Student: How can a nanobody grip a surface that mixes greasy side chains with polar and charged ones, when covering a polar group costs it its water? The target is a PqqD family protein from Lachnospiraceae.

Target sequence: METCRRVKIAVRRHVMYKRRERPYQKIKNDTRTLVLAGDQKSIIILNETAFVIWETCDGLNLRELVKKILELYKLPEEEYQATIENDCQNILTYLAENGLIKEYH

Starting nanobody: QVQLVESGGGLVQPRGSLRLSCAASGFNLFIDSMSWYRQAPGKEREMVSTIRIRDGSTNYSDSVKGRFTISRDNAKNTVYLHMNSLKPEDTAVYYCNADGAYANPWGQGTQVTVSS

Computed backbone of the complex, before any changes:
């Protein structure tokens, strides 16, 4: 039980993200972006933060991505690290579900 | 996931003031902007004000410029609408909306009534 939990934690620390190139278009006079999903049929909308995560995550693990997001948004690590980590994980899951990224080790 | 709760509505006399609050819970930093909209009976819902979370820049509809101020408290993920110089035509249900990463949640609304 404890060994199984530690293995799962170690796997998540080493999970890397690969950005998949997809056609996209910034919406005029808006911060949002239209993106053709990985099924090459669905159009999804990314807000500015989701787009930044998609552009930034390539070749990074979650910890590295969180560090870059904290720096970009000039947020104090001590106060925001756990919140940003949770938020990044949720949007990375959304991006993966839509074929904009994939996980690898 | 993100839940928005408005508060602060009520009955007010003309030229009076109110402060509306919109608290976001469940997710604090996937929201790029928060907005106030309003809908009077028989009318379309209209934008009132927007604030970008990242840089704090604001935008207002022409009908409220100079009278309303949107502000935020990053520590609480709360946005306020300070309404001054209220007029009967400001009577509406006021809604909070968030531009989330994959959802645009709405609050249930708070009634503002300016007596005539």
């Amino acid at each position: 039980m404890e060994t199984c939990r530690r293995v799962k934690i170690a796997v998540r620390r080493h999970v890397m993200y690969k950005r998949r190139e997809r056609p996209y278009q910034k919406i005029k006079n808006d911060t949002r972006t239209l993106v053709l999903a990985g099924d090459q049929k669905s159009i999804i909308i990314l807000n500015e933060t989701a787009f930044v995560i998609w552009e930034t995550c390539d070749g990074l693990n979650l910890r590295e991505l969180v560090k870059k997001i904290l720096e970009l948004y000039k947020l104090p690590e001590e106060e925001y690290q756990a919140t940003i980590e949770n938020d990044c994980q949720n949007i990375l899951t959304y991006l993966a579900e839509n074929g904009l990224i994939k996980e690898y080790h | 996931q993100v839940q928005l709760v408005e508060s602060g509505g009520g009955l007010v006399q003309p030229r009076g003031s109110l402060r509306l609050s919109c608290a976001a819970s469940g997710f604090n930093l996937f929201i790029d902007s928060m907005s106030w909209y309003r809908q009077a009976p028989g009318k379309e819902r209209e934008m009132v004000s927007t604030i970008r979370i990242r840089d704090g820049s604001t935008n207002y509809s022409d009908s409220v410029k100079g009278r309303f101020t949107i502000s935020r408290d990053n520590a609480k993920n709360t946005v306020y609408l300070h309404m001054n110089s209220l007029k009967p035509e400001d009577t509406a249900v006021y809604y909070c909306n968030a531009d989330g990463a994959y959802a645009n949640p709405w609050g249930q609304g708070t009634q503002v009534t300016v007596s005539s």

Tutor: Every structure and binding change here is a computed prediction, not an observation. Numbering is sequential along each chain, with no antibody scheme. Each candidate mutates the parent sequence, meaning the best binder so far, and is compared with it.

Student: The start has no reliable placement on the target, so Tyr102 in the binder's CDR3 loop has no assignable contacts. Is p.Tyr102Trp predicted to bind less well?

Tutor: Yes, less well in the prediction. It cannot be placed either, so contacts offer no explanation.

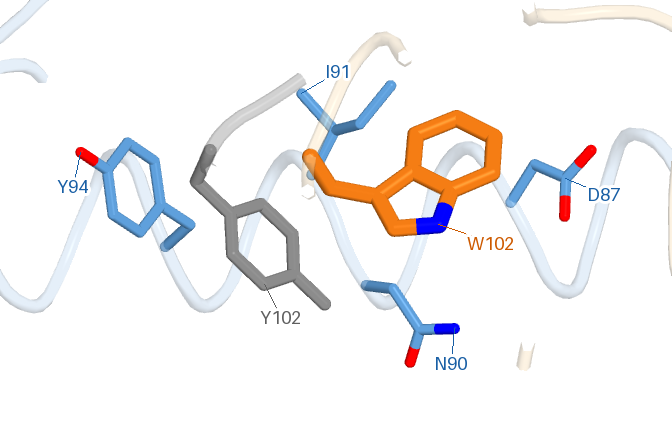
Close-up of p.Tyr102Trp with target Ile91 and Tyr94, showing the old side chain gray, the new one orange and target residues blue. The close-ups each come from a single predicted structure, whose polar contacts are dashed; some don't hold up in repeat predictions, and the text doesn't count them.

Student: Binder Phe30 in CDR1 and Gly100 in CDR3 also lack defined contacts. Is modelled binding enhanced by p.Phe30Leu+p.Gly100Phe?

Tutor: Yes, predicted binding is enhanced, and this becomes the parent sequence. Leu30 rests against target Asp87 and Ile91, its backbone hydrogen-bonding to Asn47, which binder Phe100 only grazes. Leucine may fit better, but neither mutation is tested alone.

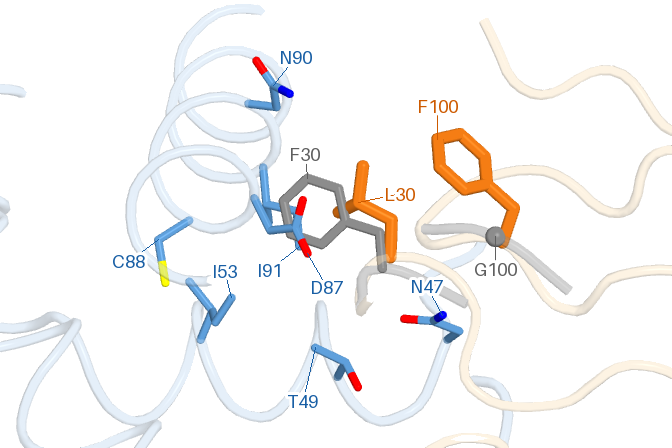
p.Phe30Leu+p.Gly100Phe with target Asn47, Asp87 and Ile91.

Student: In CDR1, Ile31 brushes target Asn47. Binder Asp32 hydrogen-bonds to target Asn47, Thr49 and the backbone of Glu48 and Thr49, lying against Asn47 and the like-charged Glu48. Is p.Ile31Thr+p.Asp32Glu predicted to bind more weakly or more strongly?

Tutor: More weakly, by prediction, with no dependable pose. The longer glutamate may overshoot those bonds, though threonine could contribute.

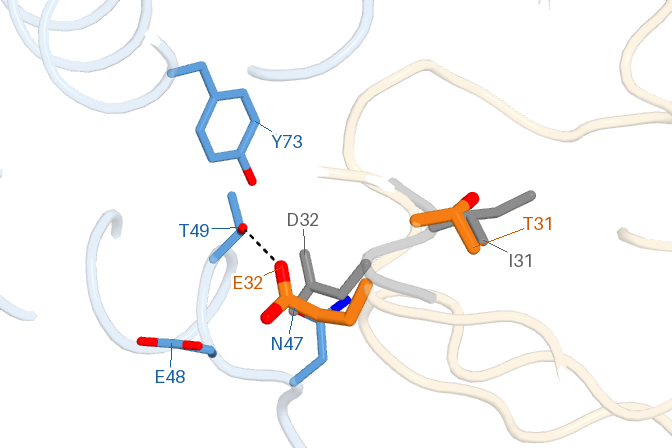
p.Ile31Thr+p.Asp32Glu with target Asn47, Glu48 and Thr49.

Student: Does p.Asp32Ser, changing only that hydrogen-bonding aspartate, reduce the predicted hold?

Tutor: Yes, the modelled hold is reduced, and placement becomes uncertain. Serine removes the repulsion with target Glu48 but is probably too short to sustain the network.

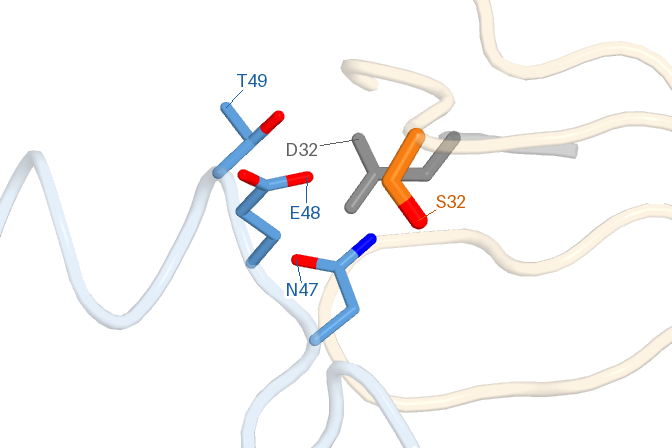
p.Asp32Ser with target Asn47, Glu48 and Thr49.

Student: CDR3's Asp99 touches target Arg32, and its backbone bonds to target Asn47. Is p.Asp99Arg expected to keep, gain or lose binding?

Tutor: It is expected to lose a great deal. No clear pose emerges, perhaps because a positive charge replaces a negative one beside the target's arginine.

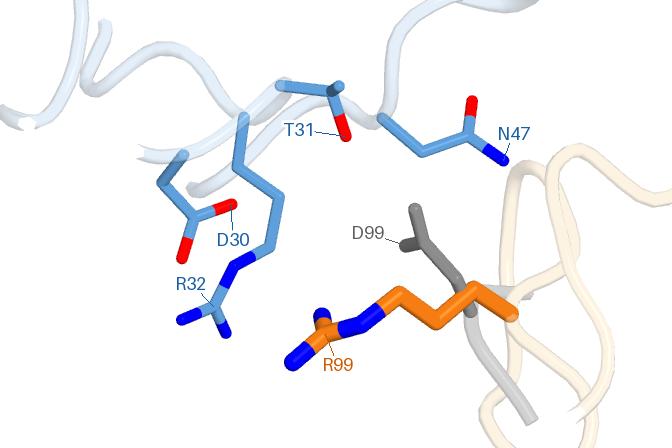
p.Asp99Arg with target Arg32 and Asn47.

Student: CDR3's Asn104 hydrogen-bonds to target Arg32. What's the verdict on p.Asn104Arg?

Tutor: Favourable: computed binding improves, and the mutation is kept. Arg104 lies against target Arg32, while binder Leu29 gains contact with target Leu75. Arginines can stack despite their like charges, but these contacts do not clearly explain the gain.

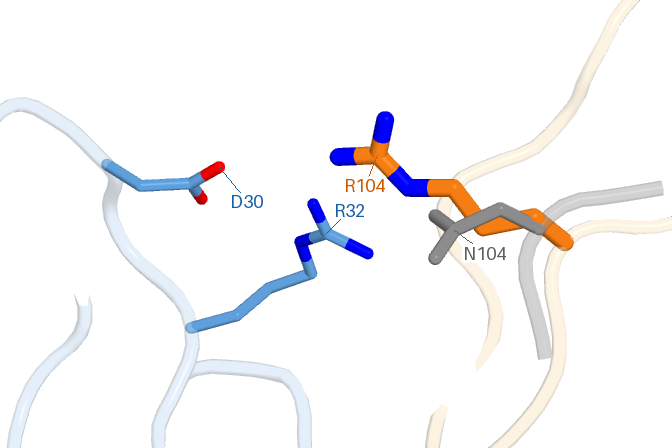
p.Asn104Arg with target Asp30 and Arg32.

Student: Binder Leu30 touches target Asp87 and Ile91. Is p.Leu30Gln expected to bind less well than the new parent sequence?

Tutor: Yes, far less well by prediction. The backbone bond and Ile91 contact survive, but the Asp87 contact goes, and binder Leu29 leaves target Leu75. A polar amide probably suits this partly greasy spot poorly.

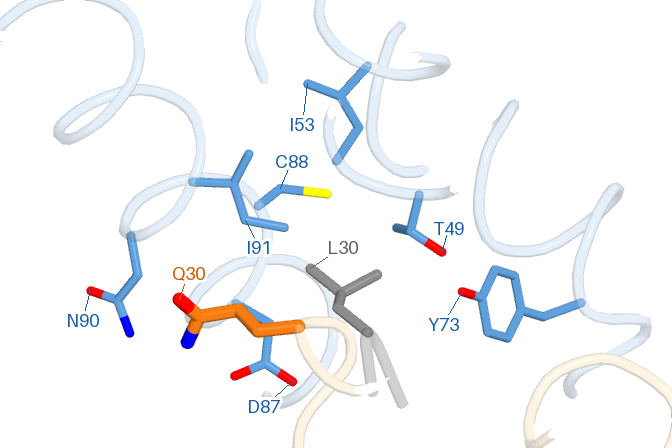
p.Leu30Gln with target Asp87 and Ile91.

Student: Binder Tyr102 lies against target Ile91 and Tyr94. Is computed binding enhanced by p.Tyr102Phe?

Tutor: No, it is predicted to diminish. Both contacts persist, and binder Leu29 even reaches target Thr83. The hydroxyl seems useful, though these contacts do not show why.

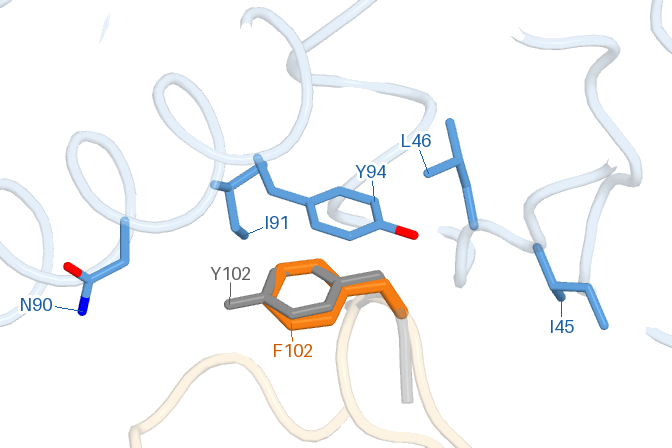
p.Tyr102Phe with target Asn90, Ile91 and Tyr94.

Student: CDR1's Leu29 touches target Leu75 and Ile84. Would predicted binding be weaker or stronger with p.Leu29Lys?

Tutor: Weaker, as modelled. Lysine meets target Tyr80, Thr83 and Ile84, with a backbone bond to Asp87, and binder Leu30 and Asp32 reach target Tyr73. These additions apparently cannot offset losing Leu75 and putting a charge near hydrophobic residues.

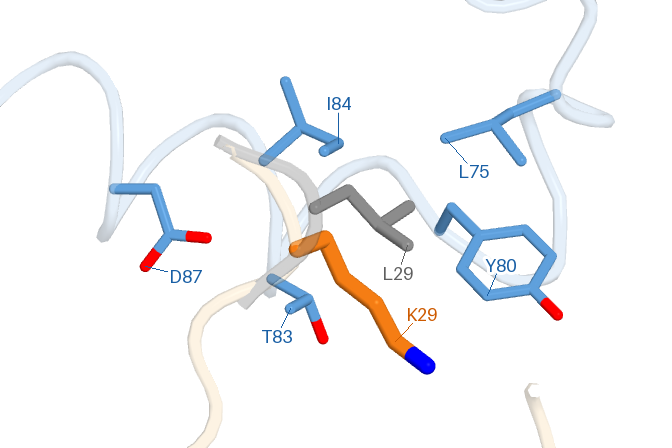
p.Leu29Lys with target Leu75, Tyr80 and Ile84.

Student: Does p.Tyr102Ile, replacing the ring against target Ile91 and Tyr94, reduce the computed hold?

Tutor: Yes, the modelled hold falls sharply. Only the Tyr94 contact remains, suggesting that a short, branched side chain cannot span both partners.

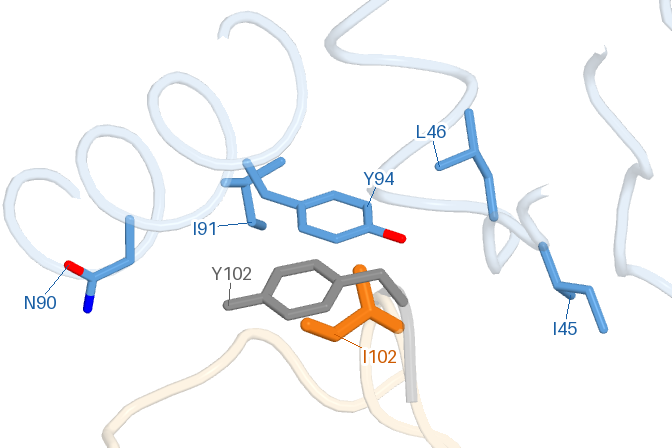
p.Tyr102Ile with target Ile91 and Tyr94.

Student: Binder Asp32 bonds to the target's Asn47 to Thr49 stretch, close to negative Glu48. Is p.Asp32Lys expected to keep, gain or lose binding?

Tutor: It is predicted to lose heavily, and its pose is unresolved. Lysine could attract Glu48, but it cannot accept hydrogen bonds from backbone amides, which probably matters more.

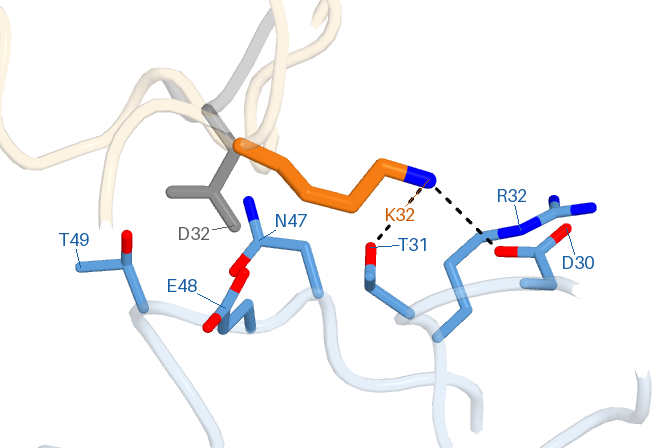
p.Asp32Lys with target Asn47, Glu48 and Thr49.

Student: Binder Leu30 also sits by an acid, target Asp87, as well as Ile91. What's the verdict on p.Leu30Arg?

Tutor: Unfavourable, with much weaker predicted binding and no settled placement. A long, charged side chain presumably cannot reproduce leucine's compact packing.

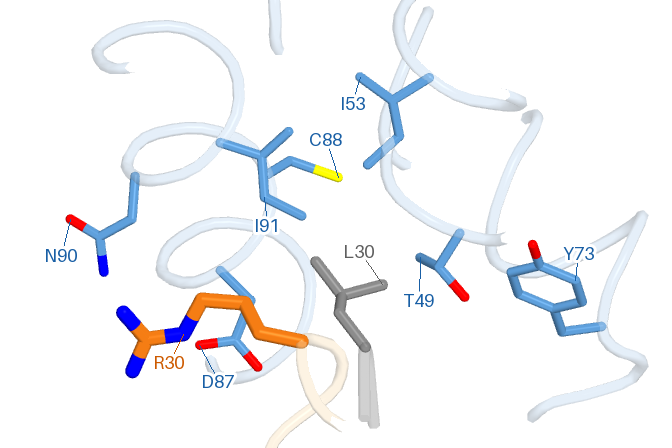
p.Leu30Arg with target Asp87 and Ile91.

Student: Is p.Tyr102Arg, at the contact with target Ile91 and Tyr94, predicted to bind less well?

Tutor: Yes, far less well in the model, with no trustworthy pose. That patch seems to prefer an uncharged ring.

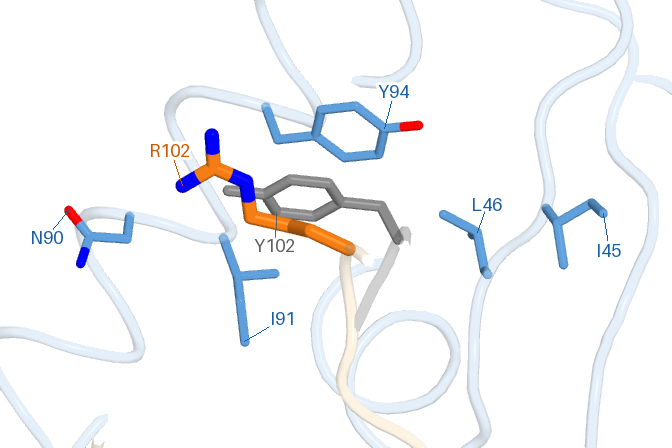
p.Tyr102Arg with target Ile91 and Tyr94.

Student: Binder Leu29 still touches target Leu75 and Ile84. Is computed binding enhanced by p.Leu29Trp?

Tutor: Yes, predicted binding is greatly enhanced, giving a new parent sequence. Tryptophan keeps both partners and adds target Thr49, Ile53, Ile69, Tyr73 and Asp87. Its broad ring probably fills a largely hydrophobic pocket that leucine only partly occupies. Binder Tyr102 also gains a hydrogen bond to target Asn90.

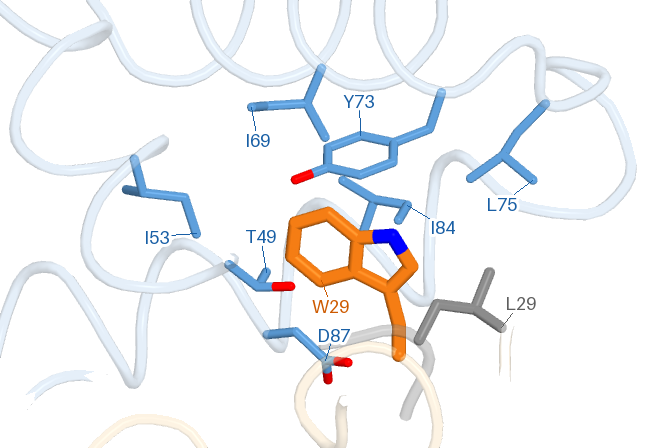
p.Leu29Trp with target Ile53, Ile69, Tyr73, Leu75 and Ile84.

Student: In CDR1, Phe27 touches target Asn86 and Asp87, while binder Leu30 retains its partners. Would modelled binding be weaker or stronger with p.Phe27His+p.Leu30His?

Tutor: Much weaker, by prediction. His27 has no lasting contact, and His30 touches target Thr49 and Asp87 but loses Ile91 and the Asn47 bond. Binder Asp32 gains contact with target Glu48, while Tyr102 loses its Asn90 bond. Added polarity may be responsible, at either position or both.

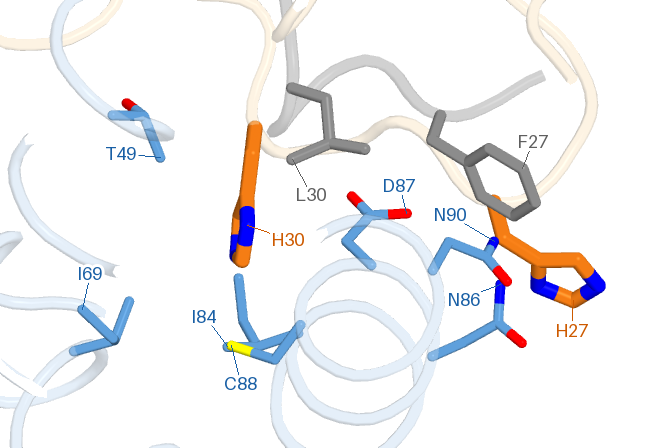
p.Phe27His+p.Leu30His with target Thr49, Asn86 and Asp87.

Student: With Trp29 present, binder Leu30 still meets target Asn47, Asp87 and Ile91. Does p.Leu30Gln reduce the predicted hold here?

Tutor: Yes, the computed hold again drops steeply. Glutamine keeps those contacts and adds a hydrogen bond to Asp87, but binder Tyr102 loses target Asn90 and Ile91. The new bond may not repay the cost of stripping water from the amide.

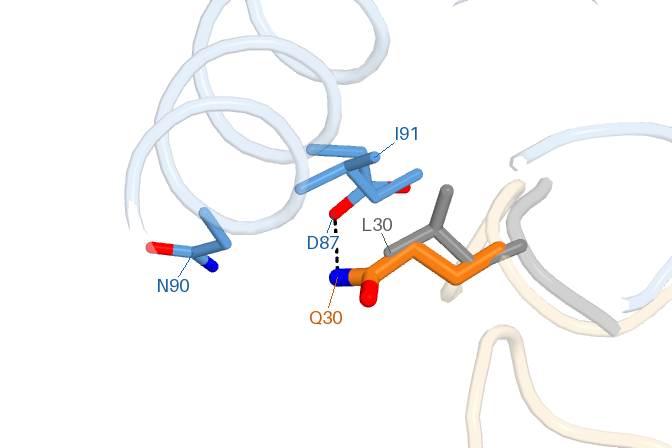
p.Leu30Gln with target Asp87, Asn90 and Ile91.

Student: Is p.Phe27Tyr, at the ring touching target Asn86 and Asp87, expected to keep, gain or lose binding?

Tutor: It is expected to gain, and it is carried forward. Tyrosine retains both contacts and reaches target Asn90, so the hydroxyl plausibly extends the ring's fit along this polar stretch of helix.

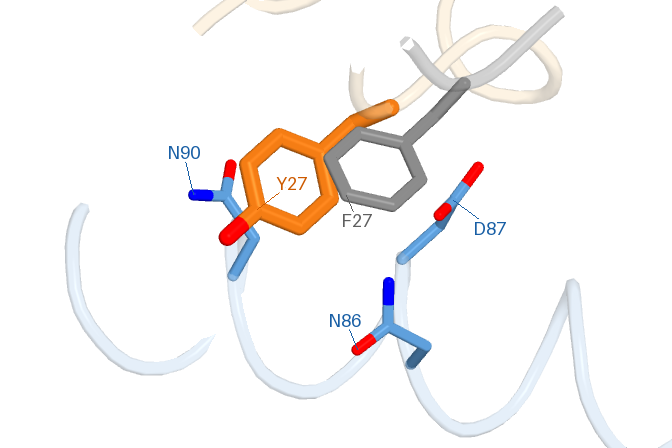
p.Phe27Tyr with target Asn86, Asp87 and Asn90.

Student: In CDR2, Arg52 forms a salt bridge with target Glu48, and Arg54 hydrogen-bonds to target Thr49 and touches Tyr73. What's the verdict on p.Arg52Lys+p.Arg54Gly?

Tutor: Unfavourable, with far weaker binding expected. Neither replacement keeps a stable contact, and binder Tyr102 loses its bond to target Asn90. Arginine's reach probably matters, but the two effects cannot be separated.

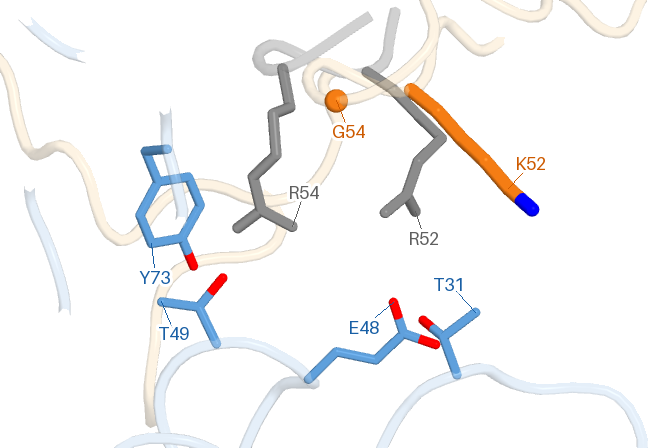
p.Arg52Lys+p.Arg54Gly with target Glu48, Thr49 and Tyr73.

Student: Is p.Leu30Tyr, replacing the leucine against target Asp87 and Ile91, expected to bind less well?

Tutor: Yes, far less well by prediction. Tyrosine keeps leucine's contacts and binder Ala101 gains target Ile91, but binder Tyr27 loses target Asp87 and Asn90, and Trp29 loses target Leu75. The bulkier ring may displace its neighbours.

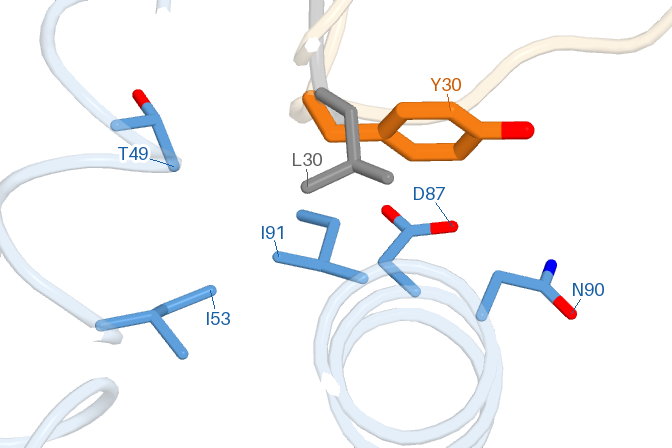
p.Leu30Tyr with target Asp87, Asn90 and Ile91.

Student: Which candidate is best overall?

Tutor: The one carrying p.Phe27Tyr+p.Leu29Trp+p.Phe30Leu+p.Gly100Phe+p.Asn104Arg. It is predicted to bind far better than the start, with a confidently modelled interface.

Final sequence: QVQLVESGGGLVQPRGSLRLSCAASGYNWLIDSMSWYRQAPGKEREMVSTIRIRDGSTNYSDSVKGRFTISRDNAKNTVYLHMNSLKPEDTAVYYCNADFAYARPWGQGTQVTVSS

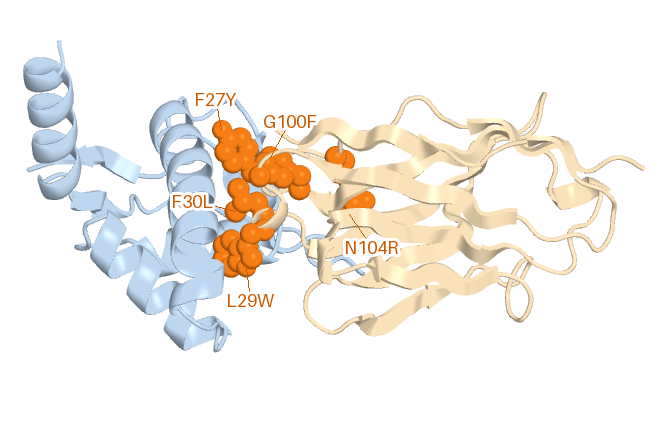
The whole final complex, with the target pale blue, the binder pale orange and side chains that differ from the start as orange spheres.

Student: What does this target want from a binder?

Tutor: In CDR1, the predictions favor tryptophan at 29 among target Ile69, Tyr73, Leu75 and Ile84, a compact leucine at 30 against Ile91, and tyrosine at 27 along Asn86, Asp87 and Asn90. In CDR3, they favor tyrosine at 102, spanning target Ile91 and Tyr94 and bonding to Asn90.

For the polar surface, they favor binder Asp32 bonding to target Asn47 through Thr49, the CDR2 pair Arg52 and Arg54 facing target Glu48 and Thr49, and binder Asp99 and Arg104 beside target Arg32. They disfavor lysine at binder position 29, polar or bulky residues at 30, losing the ring or hydroxyl at 102, and reversing the charge at 32 or 99.